Scientist: The target is a single-stranded DNA-binding protein from Actinoplanes: MHQHILSGRLGRQPQLRFTNTSGAAVCNLALAHDRWIRDANDQWEKVGTQWYDVTVWGELAERCSEYAKGTKVIVNLRDDLKPRTFRRGDGTVGVALEVTANTVEAMQERQPKDDDAATEPPIDAYEPQEHELASAA

The starting nanobody, numbered sequentially, is: QVQLVESGGGLVQAGGSLRLSCAASGSTFSDLTVGWYRQAPGKQRDFLAVITDKDKLYYADSVKGRFTISRDNAKNTAYLQMNSLKVEDTAVYYCAAKERGYLGFGYWGQGTQVTVSS

Backbone model:
């Protein structure tokens, strides 16, 4: 069994939708997770940002749709992770990881931060297909 | 066990208005989430509107500003007020409901026909 718990920031305002088949509430979260290492001089260096296309369902979707861009969240992910390619605004190709979350919690900020999120993928690159999501549960 | 019965469908001229009703029985109505869908011949069923058990309202973009969902818990009835009707609104309209804790709509009415003539 895999348990994946991570934190990140929302790259855009989540939008709540309702499926045409069963009327299930669904929301997609564009989650940016920054990765850091210590370099040879014992200084923190950001080595990249991994984007997650996080799908949430039901009452969780309704709650998450109220979050703002930049909200820091901690997520518990299902074991259904899939890669998806997208084009950035400059024409380069990125990879986002598609996954469903079991839980999402907003994190309290305890320290000031310099937080423009990492370069965000284009919003239209994150539209999940309803048929891909209907099999989740 | 919830049963839903739609009423108020019929023939209406383009630009006209119509109010659909959805009478519910068999459960505490205020605990239900109630939605409206429609299906035109040869097309997939389309989401229109929902009112949650916390009275939050959501609408499909195609009907926002023209349609209004509401509920009367004392009468166990939900409503869809449809204004500025267009020929493309012609469809069978379905009421749907779900109880708390369920992912999707488990209860569906049999539908009422709405026909918009030009």
């Amino acid at each position: 069994m895999h348990q994946h718990i991570l934190s990140g920031r929302l790259g855009r305002q989540p939008q709540l939708r309702f499926t045409n088949t069963s009327g299930a509430a669904v929301c997609n979260l564009a989650l940016a997770h920054d990765r850091w290492i210590r370099d040879a001089n014992d200084q923190w260096e950001k080595v990249g940002t991994q984007w997650y296309d996080v799908t949430v369902w039901g009452e969780l979707a309704e709650r998450c749709s109220e979050y703002a861009k930049g909200t820091k969240v901690i997520v518990n992910l299902r074991d259904d992770l899939k890669p998806r390619t997208f084009r950035r605004g400059d024409g380069t190709v990125g990879v986002a990881l598609e996954v469903t979350a079991n839980t999402v919690e907003a994190m309290q900020e305890r320290q000031p931060k310099d937080d423009d999120a990492a370069t965000e993928p284009p919003i239209d690159a994150y539209e999940p297909q309803e048929h891909e999501l209907a099999s989740a549960a | 066990q919830v049963q839903l019965v739609e009423s108020g469908g019929g023939l209406v001229q383009a630009g006209g208005s119509l109010r659909l009703s959805c009478a519910a029985s068999g459960s505490t109505f205020s605990d239900l989430t109630v939605g409206w869908y429609r299906q035109a011949p040869g097309k997939q069923r389309d989401f229109l509107a929902v009112i949650t058990d916390k009275d939050k309202l959501y609408y499909a973009d195609s009907v926002k500003g023209r349609f209004t969902i509401s509920r009367d818990n004392a009468k166990n009835t939900a409503y869809l007020q449809m204004n500025s009707l267009k020929v493309e609104d012609t469809a069978v309209y379905y009421c749907a409901a779900k109880e708390r804790g369920y992912l999707g709509f488990g209860y569906w009415g049999q539908g009422t026909q709405v026909t918009v003539s030009s």

Colleague: All structures and binding effects here are computed, not measured, and may be mistaken.

Scientist: What happens with asparagine in place of Gly101 and threonine in place of Gly104, both in the nanobody's CDR3?

Colleague: Predicted binding is essentially unchanged. Thr104 rests against the target's Ser22, which glycine only grazed, while Asn101 finds no lasting partner. The starting design remains the reference.

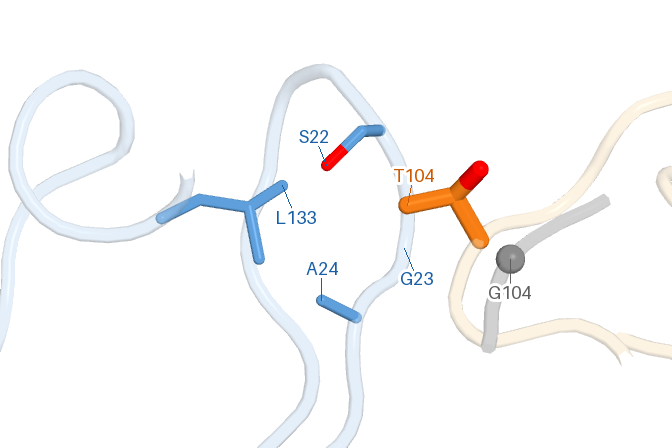
Threonine in place of Gly104 near target Ser22, Gly23 and Ala24, with the old side chain gray, the new orange and target residues blue. The close-ups each come from a single predicted structure, whose polar contacts are dashed; only those that persist from model to model count as bonds in the text.

Scientist: And asparagine in place of Tyr58 in CDR2, with alanine in place of Gly101?

Colleague: A predicted gain, making this the reference. Tyr58 lay against the target's Leu16 and Phe18; the smaller, polar Asn58 hydrogen-bonds to Leu16's backbone. Ala101 only brushes target Glu59. The nanobody also shifts, trading its Lys56 salt bridge to Glu66 for one from Lys98 to Glu62, so neither substitution can take sole credit.

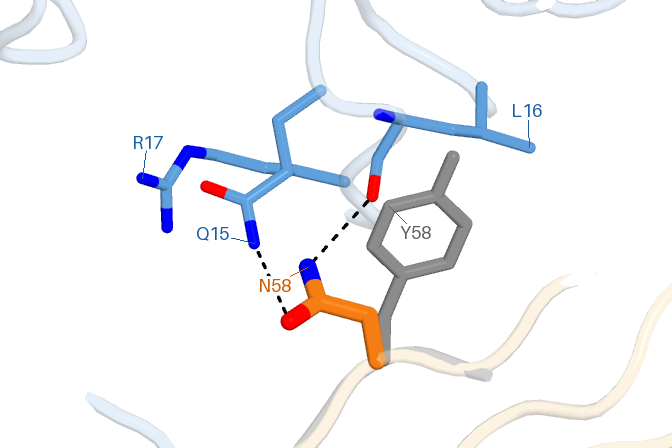
Asparagine in place of Tyr58 near target Gln15, Leu16 and Arg17, with the old binder laid onto the new pose.

Scientist: What about arginine in place of Lys56 in CDR2, and tyrosine back in place of Asn58?

Colleague: That brings a large predicted loss. Arg56 forms a salt bridge with target Glu66, but the hydrogen bond to Leu16 goes. The pose shifts, and the nanobody's Arg100 leaves Glu66 for Glu59. The new bridge apparently cannot offset these changes.

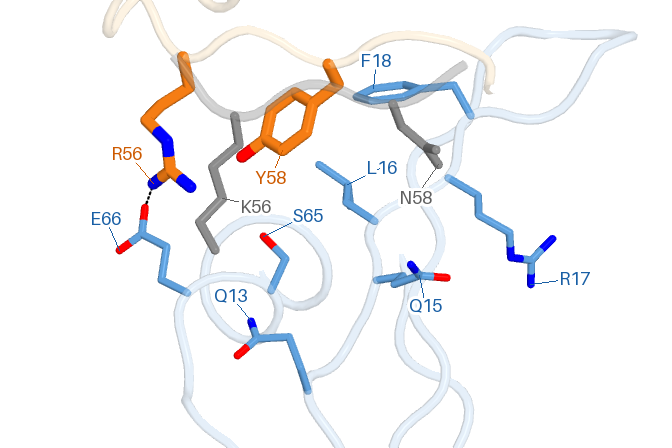
Tyrosine in place of Asn58 and arginine in place of Lys56, with target residues including Leu16, Phe18 and Glu66.

Scientist: Threonine in place of Asp53 in CDR2, with lysine in place of Arg100 in CDR3?

Colleague: The predicted loss is large. Thr53 removes a negative charge near target Glu62, which might seem helpful. But Arg100 bridged both Glu62 and Glu66 on the target's helix, whereas Lys100 merely touches Glu59. Arginine's broad charged group may span those acids better, though the substitutions cannot be separated.

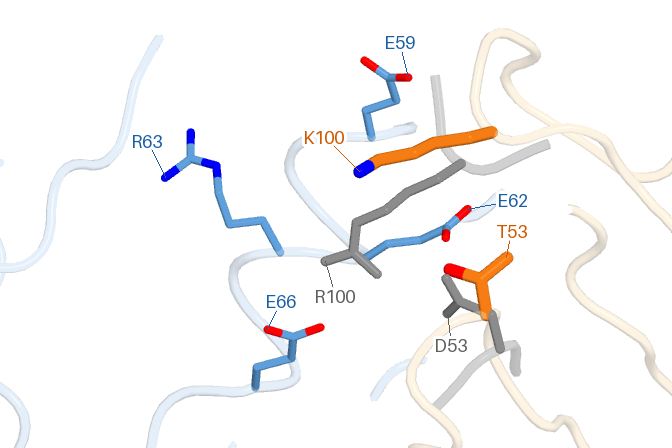
Lysine in place of Arg100 and threonine in place of Asp53, near target Glu59, Glu62 and Glu66.

Scientist: How does leucine in place of Phe105, in CDR3, fare alone?

Colleague: It gives a large predicted loss. Phe105 sat against the target's Phe18 and Gly23, making a backbone hydrogen bond with the latter. With leucine, no reliable binding arrangement emerges, so contacts cannot tell us why.

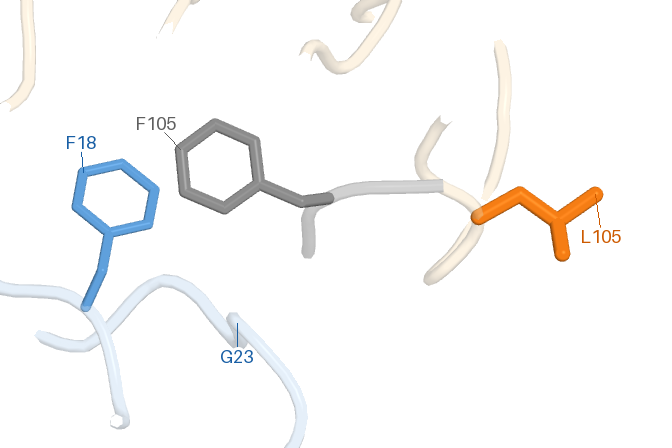
Leucine in place of Phe105 near target Phe18 and Gly23, with the variant laid onto the earlier pose.

Scientist: Suppose we take valine in place of Lys54 in CDR2 and glutamine in place of Gly104.

Colleague: The pair yields a predicted gain and becomes the reference. Val54 touches target Glu66 as lysine did. Gln104 lies against Ser22 and Ala24, where glycine offered little. That added surface may help, although either substitution could be responsible, and Arg100's salt bridge to target Glu62 is lost.

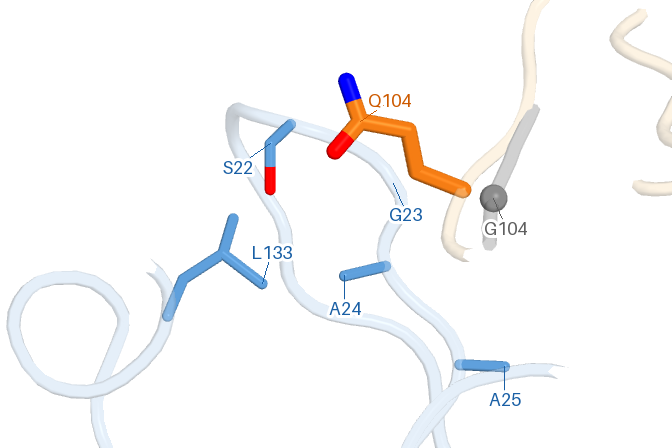
Glutamine in place of Gly104, with target residues including Ser22, Gly23 and Ala24.

Scientist: Then serine in place of Asp53 and phenylalanine in place of Val54?

Colleague: A large predicted loss. Ser53 removes the like-charge pairing with the target helix, and Phe54 spreads over its Glu62, Arg63 and Glu66. But Arg100 loses its bridge to Glu66. A bulky ring may suit this charged surface poorly.

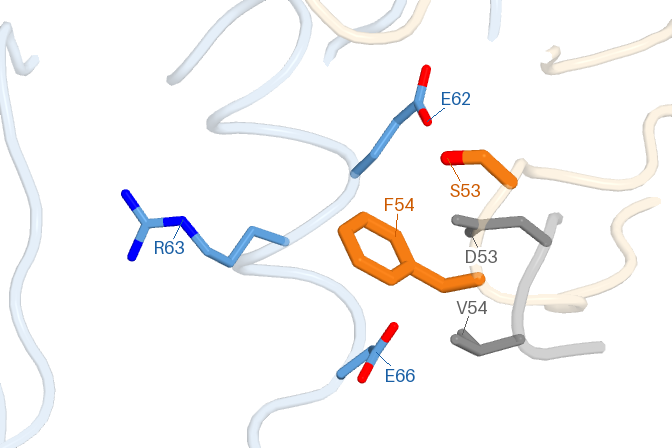
Phenylalanine in place of Val54 and serine in place of Asp53, near target Glu62, Arg63 and Glu66.

Scientist: What does tyrosine in place of Leu103 do in CDR3?

Colleague: Predicted binding holds level, and the reference stays. Both residues cover the target's Ala24 and Trp57 and make a backbone hydrogen bond with Ala25. This strand surface seems to accept either an aliphatic or an aromatic side chain.

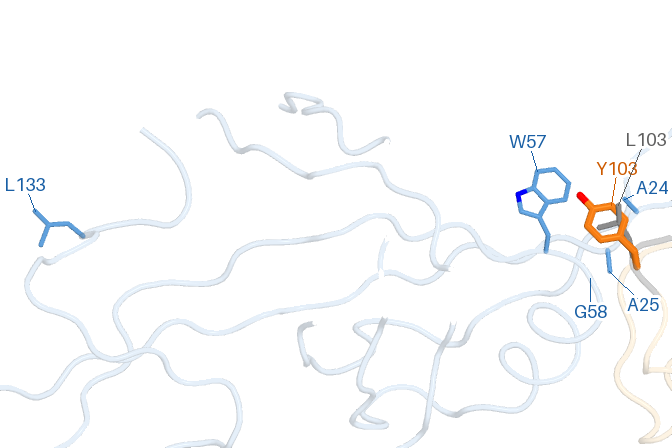
Tyrosine in place of Leu103, with target residues including Ala24, Ala25 and Trp57.

Scientist: And tyrosine in place of Thr33 in CDR1, plus leucine in place of Phe105?

Colleague: This variant shows a large predicted loss. Thr33 had hydrogen-bonded to target Glu62, but now the model cannot place the nanobody with confidence. Leu105 had that effect alone, so we learn little about Tyr33.

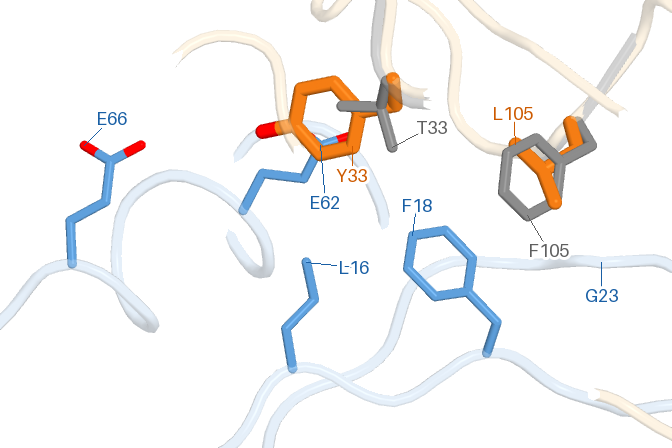
Leucine in place of Phe105 and tyrosine in place of Thr33, laid onto the earlier pose near target Phe18, Gly23 and Glu62.

Scientist: How about leucine in place of Arg100 and valine in place of Tyr102, both in CDR3?

Colleague: The result is a large predicted loss, with no dependable pose. Tyr102 hardly reached the target, whereas Arg100 formed a salt bridge with Glu66. Removing that charge is the likelier cause, though Tyr102 might support the loop's shape.

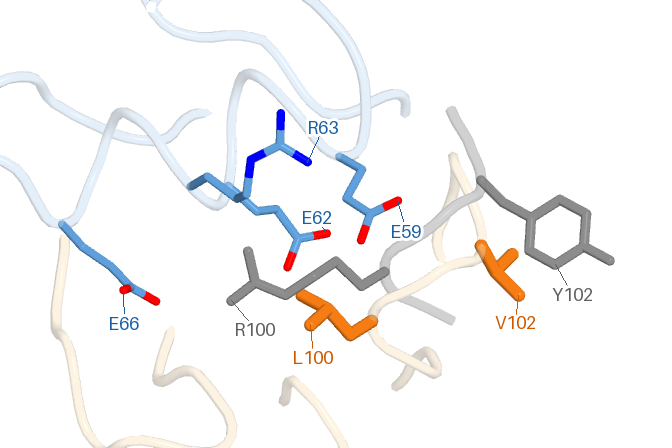
Leucine in place of Arg100 and valine in place of Tyr102, near target Glu59, Glu62 and Glu66.

Scientist: Glutamine in place of Lys56?

Colleague: A predicted loss. Lysine simply leaned on target Ser65, while glutamine adds hydrogen bonds to its side chain and backbone. Those contacts do not explain the result; perhaps positive charge matters beside the acidic helix.

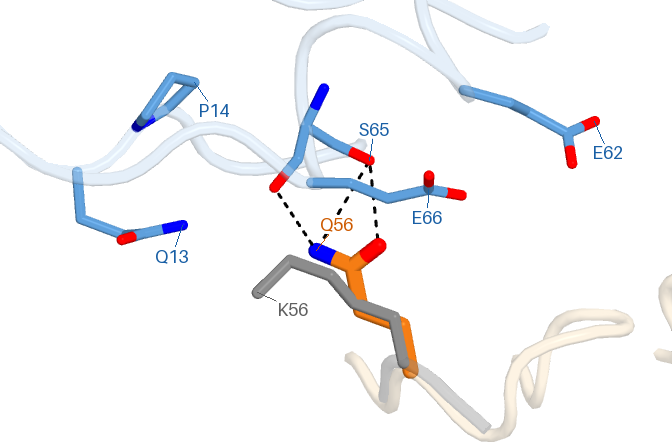
Glutamine in place of Lys56, with target residues including Glu62, Ser65 and Glu66.

Scientist: What follows from leucine in place of Thr33?

Colleague: That alone causes a large predicted loss. Leucine still touches target Glu62 but cannot supply threonine's hydrogen bond. A nonpolar group probably leaves that carboxylate poorly satisfied.

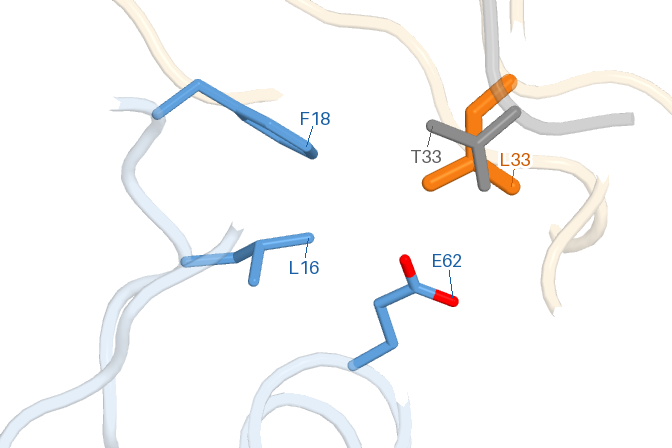
Leucine in place of Thr33 near target Leu16, Phe18 and Glu62.

Scientist: And valine in place of Phe105?

Colleague: Here there is a predicted gain, and a new reference. Valine keeps the contacts with target Phe18 and Gly23, including the backbone hydrogen bond. The nanobody's Thr33 and Tyr37 now also meet Phe18, and its Phe47 reaches Arg17. Since leucine fared badly, smaller size alone is no explanation; valine's branching near the backbone may favor a strand-like shape.

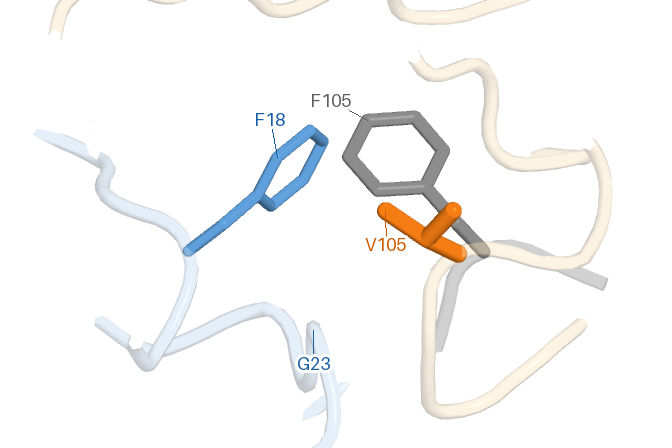
Valine in place of Phe105 near target Phe18 and Gly23.

Scientist: What about tyrosine in place of Asn58 with aspartate in place of Gln104?

Colleague: Together they produce a large predicted loss, and no trustworthy pose. Asn58 had touched target Gln15 and hydrogen-bonded to Leu16, while Gln104 covered Ala24. Losing that bond or putting a charge beside alanine could each be costly.

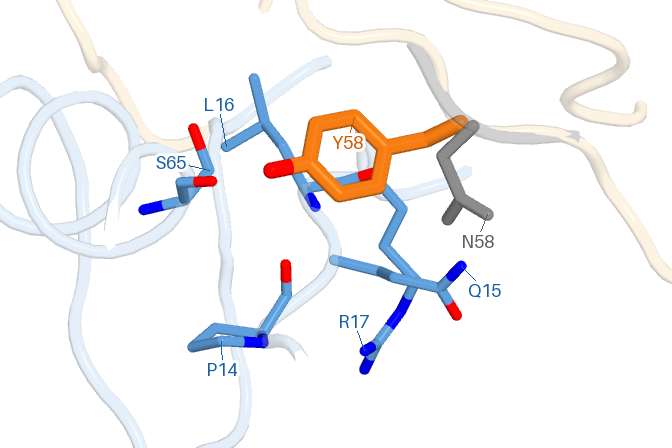
Tyrosine in place of Asn58 near target Gln15, Leu16 and Arg17, with the variant laid onto the earlier pose.

Scientist: And arginine in place of Lys56 with tyrosine in place of Leu103?

Colleague: Neither a predicted gain nor a loss, so the reference stands. Arg56 adds a hydrogen bond to target Glu66's backbone and Tyr103 extends to Gly58, but Arg100's bridge to Glu62, present again in the reference, disappears. These changes may cancel.

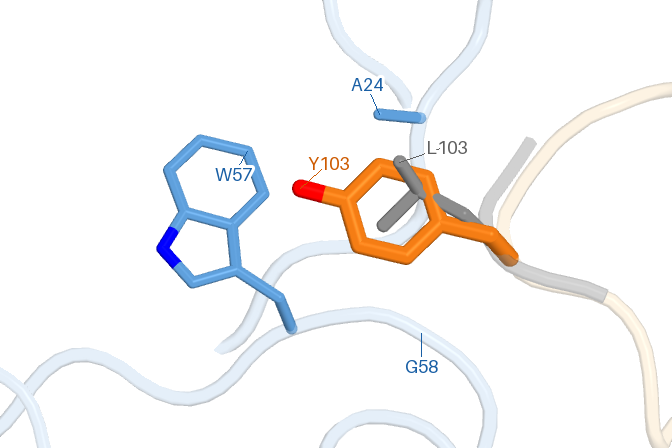
Tyrosine in place of Leu103 near target Ala24, Trp57 and Gly58.

Scientist: Which design comes out best overall?

Colleague: The one carrying Val54, Asn58, Ala101, Gln104 and Val105, a large predicted gain over the start with a confidently modelled interface: QVQLVESGGGLVQAGGSLRLSCAASGSTFSDLTVGWYRQAPGKQRDFLAVITDVDKLNYADSVKGRFTISRDNAKNTAYLQMNSLKVEDTAVYYCAAKERAYLQVGYWGQGTQVTVSS

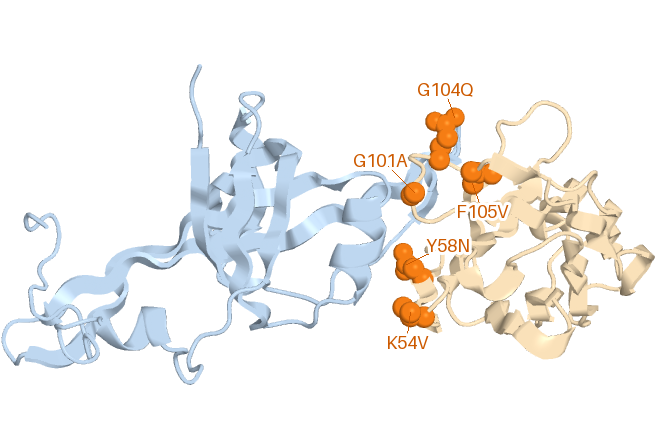
The final complex, target pale blue and binder pale orange, with side chains that differ from the start as orange spheres.

Scientist: So what does this target want from a binder?

Colleague: The predictions favor nonpolar cover for the target's Phe18, from the nanobody's Tyr37, Phe47, Val50 and Val105, and leucine or tyrosine at 103 over target Ala24 and Trp57. Exposed target backbone takes hydrogen bonds from framework Tyr37 and Arg45, from Asn58, and from the backbone at 103 and 105. The target's acidic helix favors Thr33's hydroxyl and the positive charges of Lys98 and Arg100, with lysine or arginine at 56 nearby. Val54 and Gln104 suit the interface too, though they arrived together.

The predictions argue against leucine at 33 or 105 and glutamine at 56. Replacing Asp53 or Arg100, or restoring Tyr58, also fared badly, but only in paired substitutions. Extra contacts alone do not ensure a predicted gain.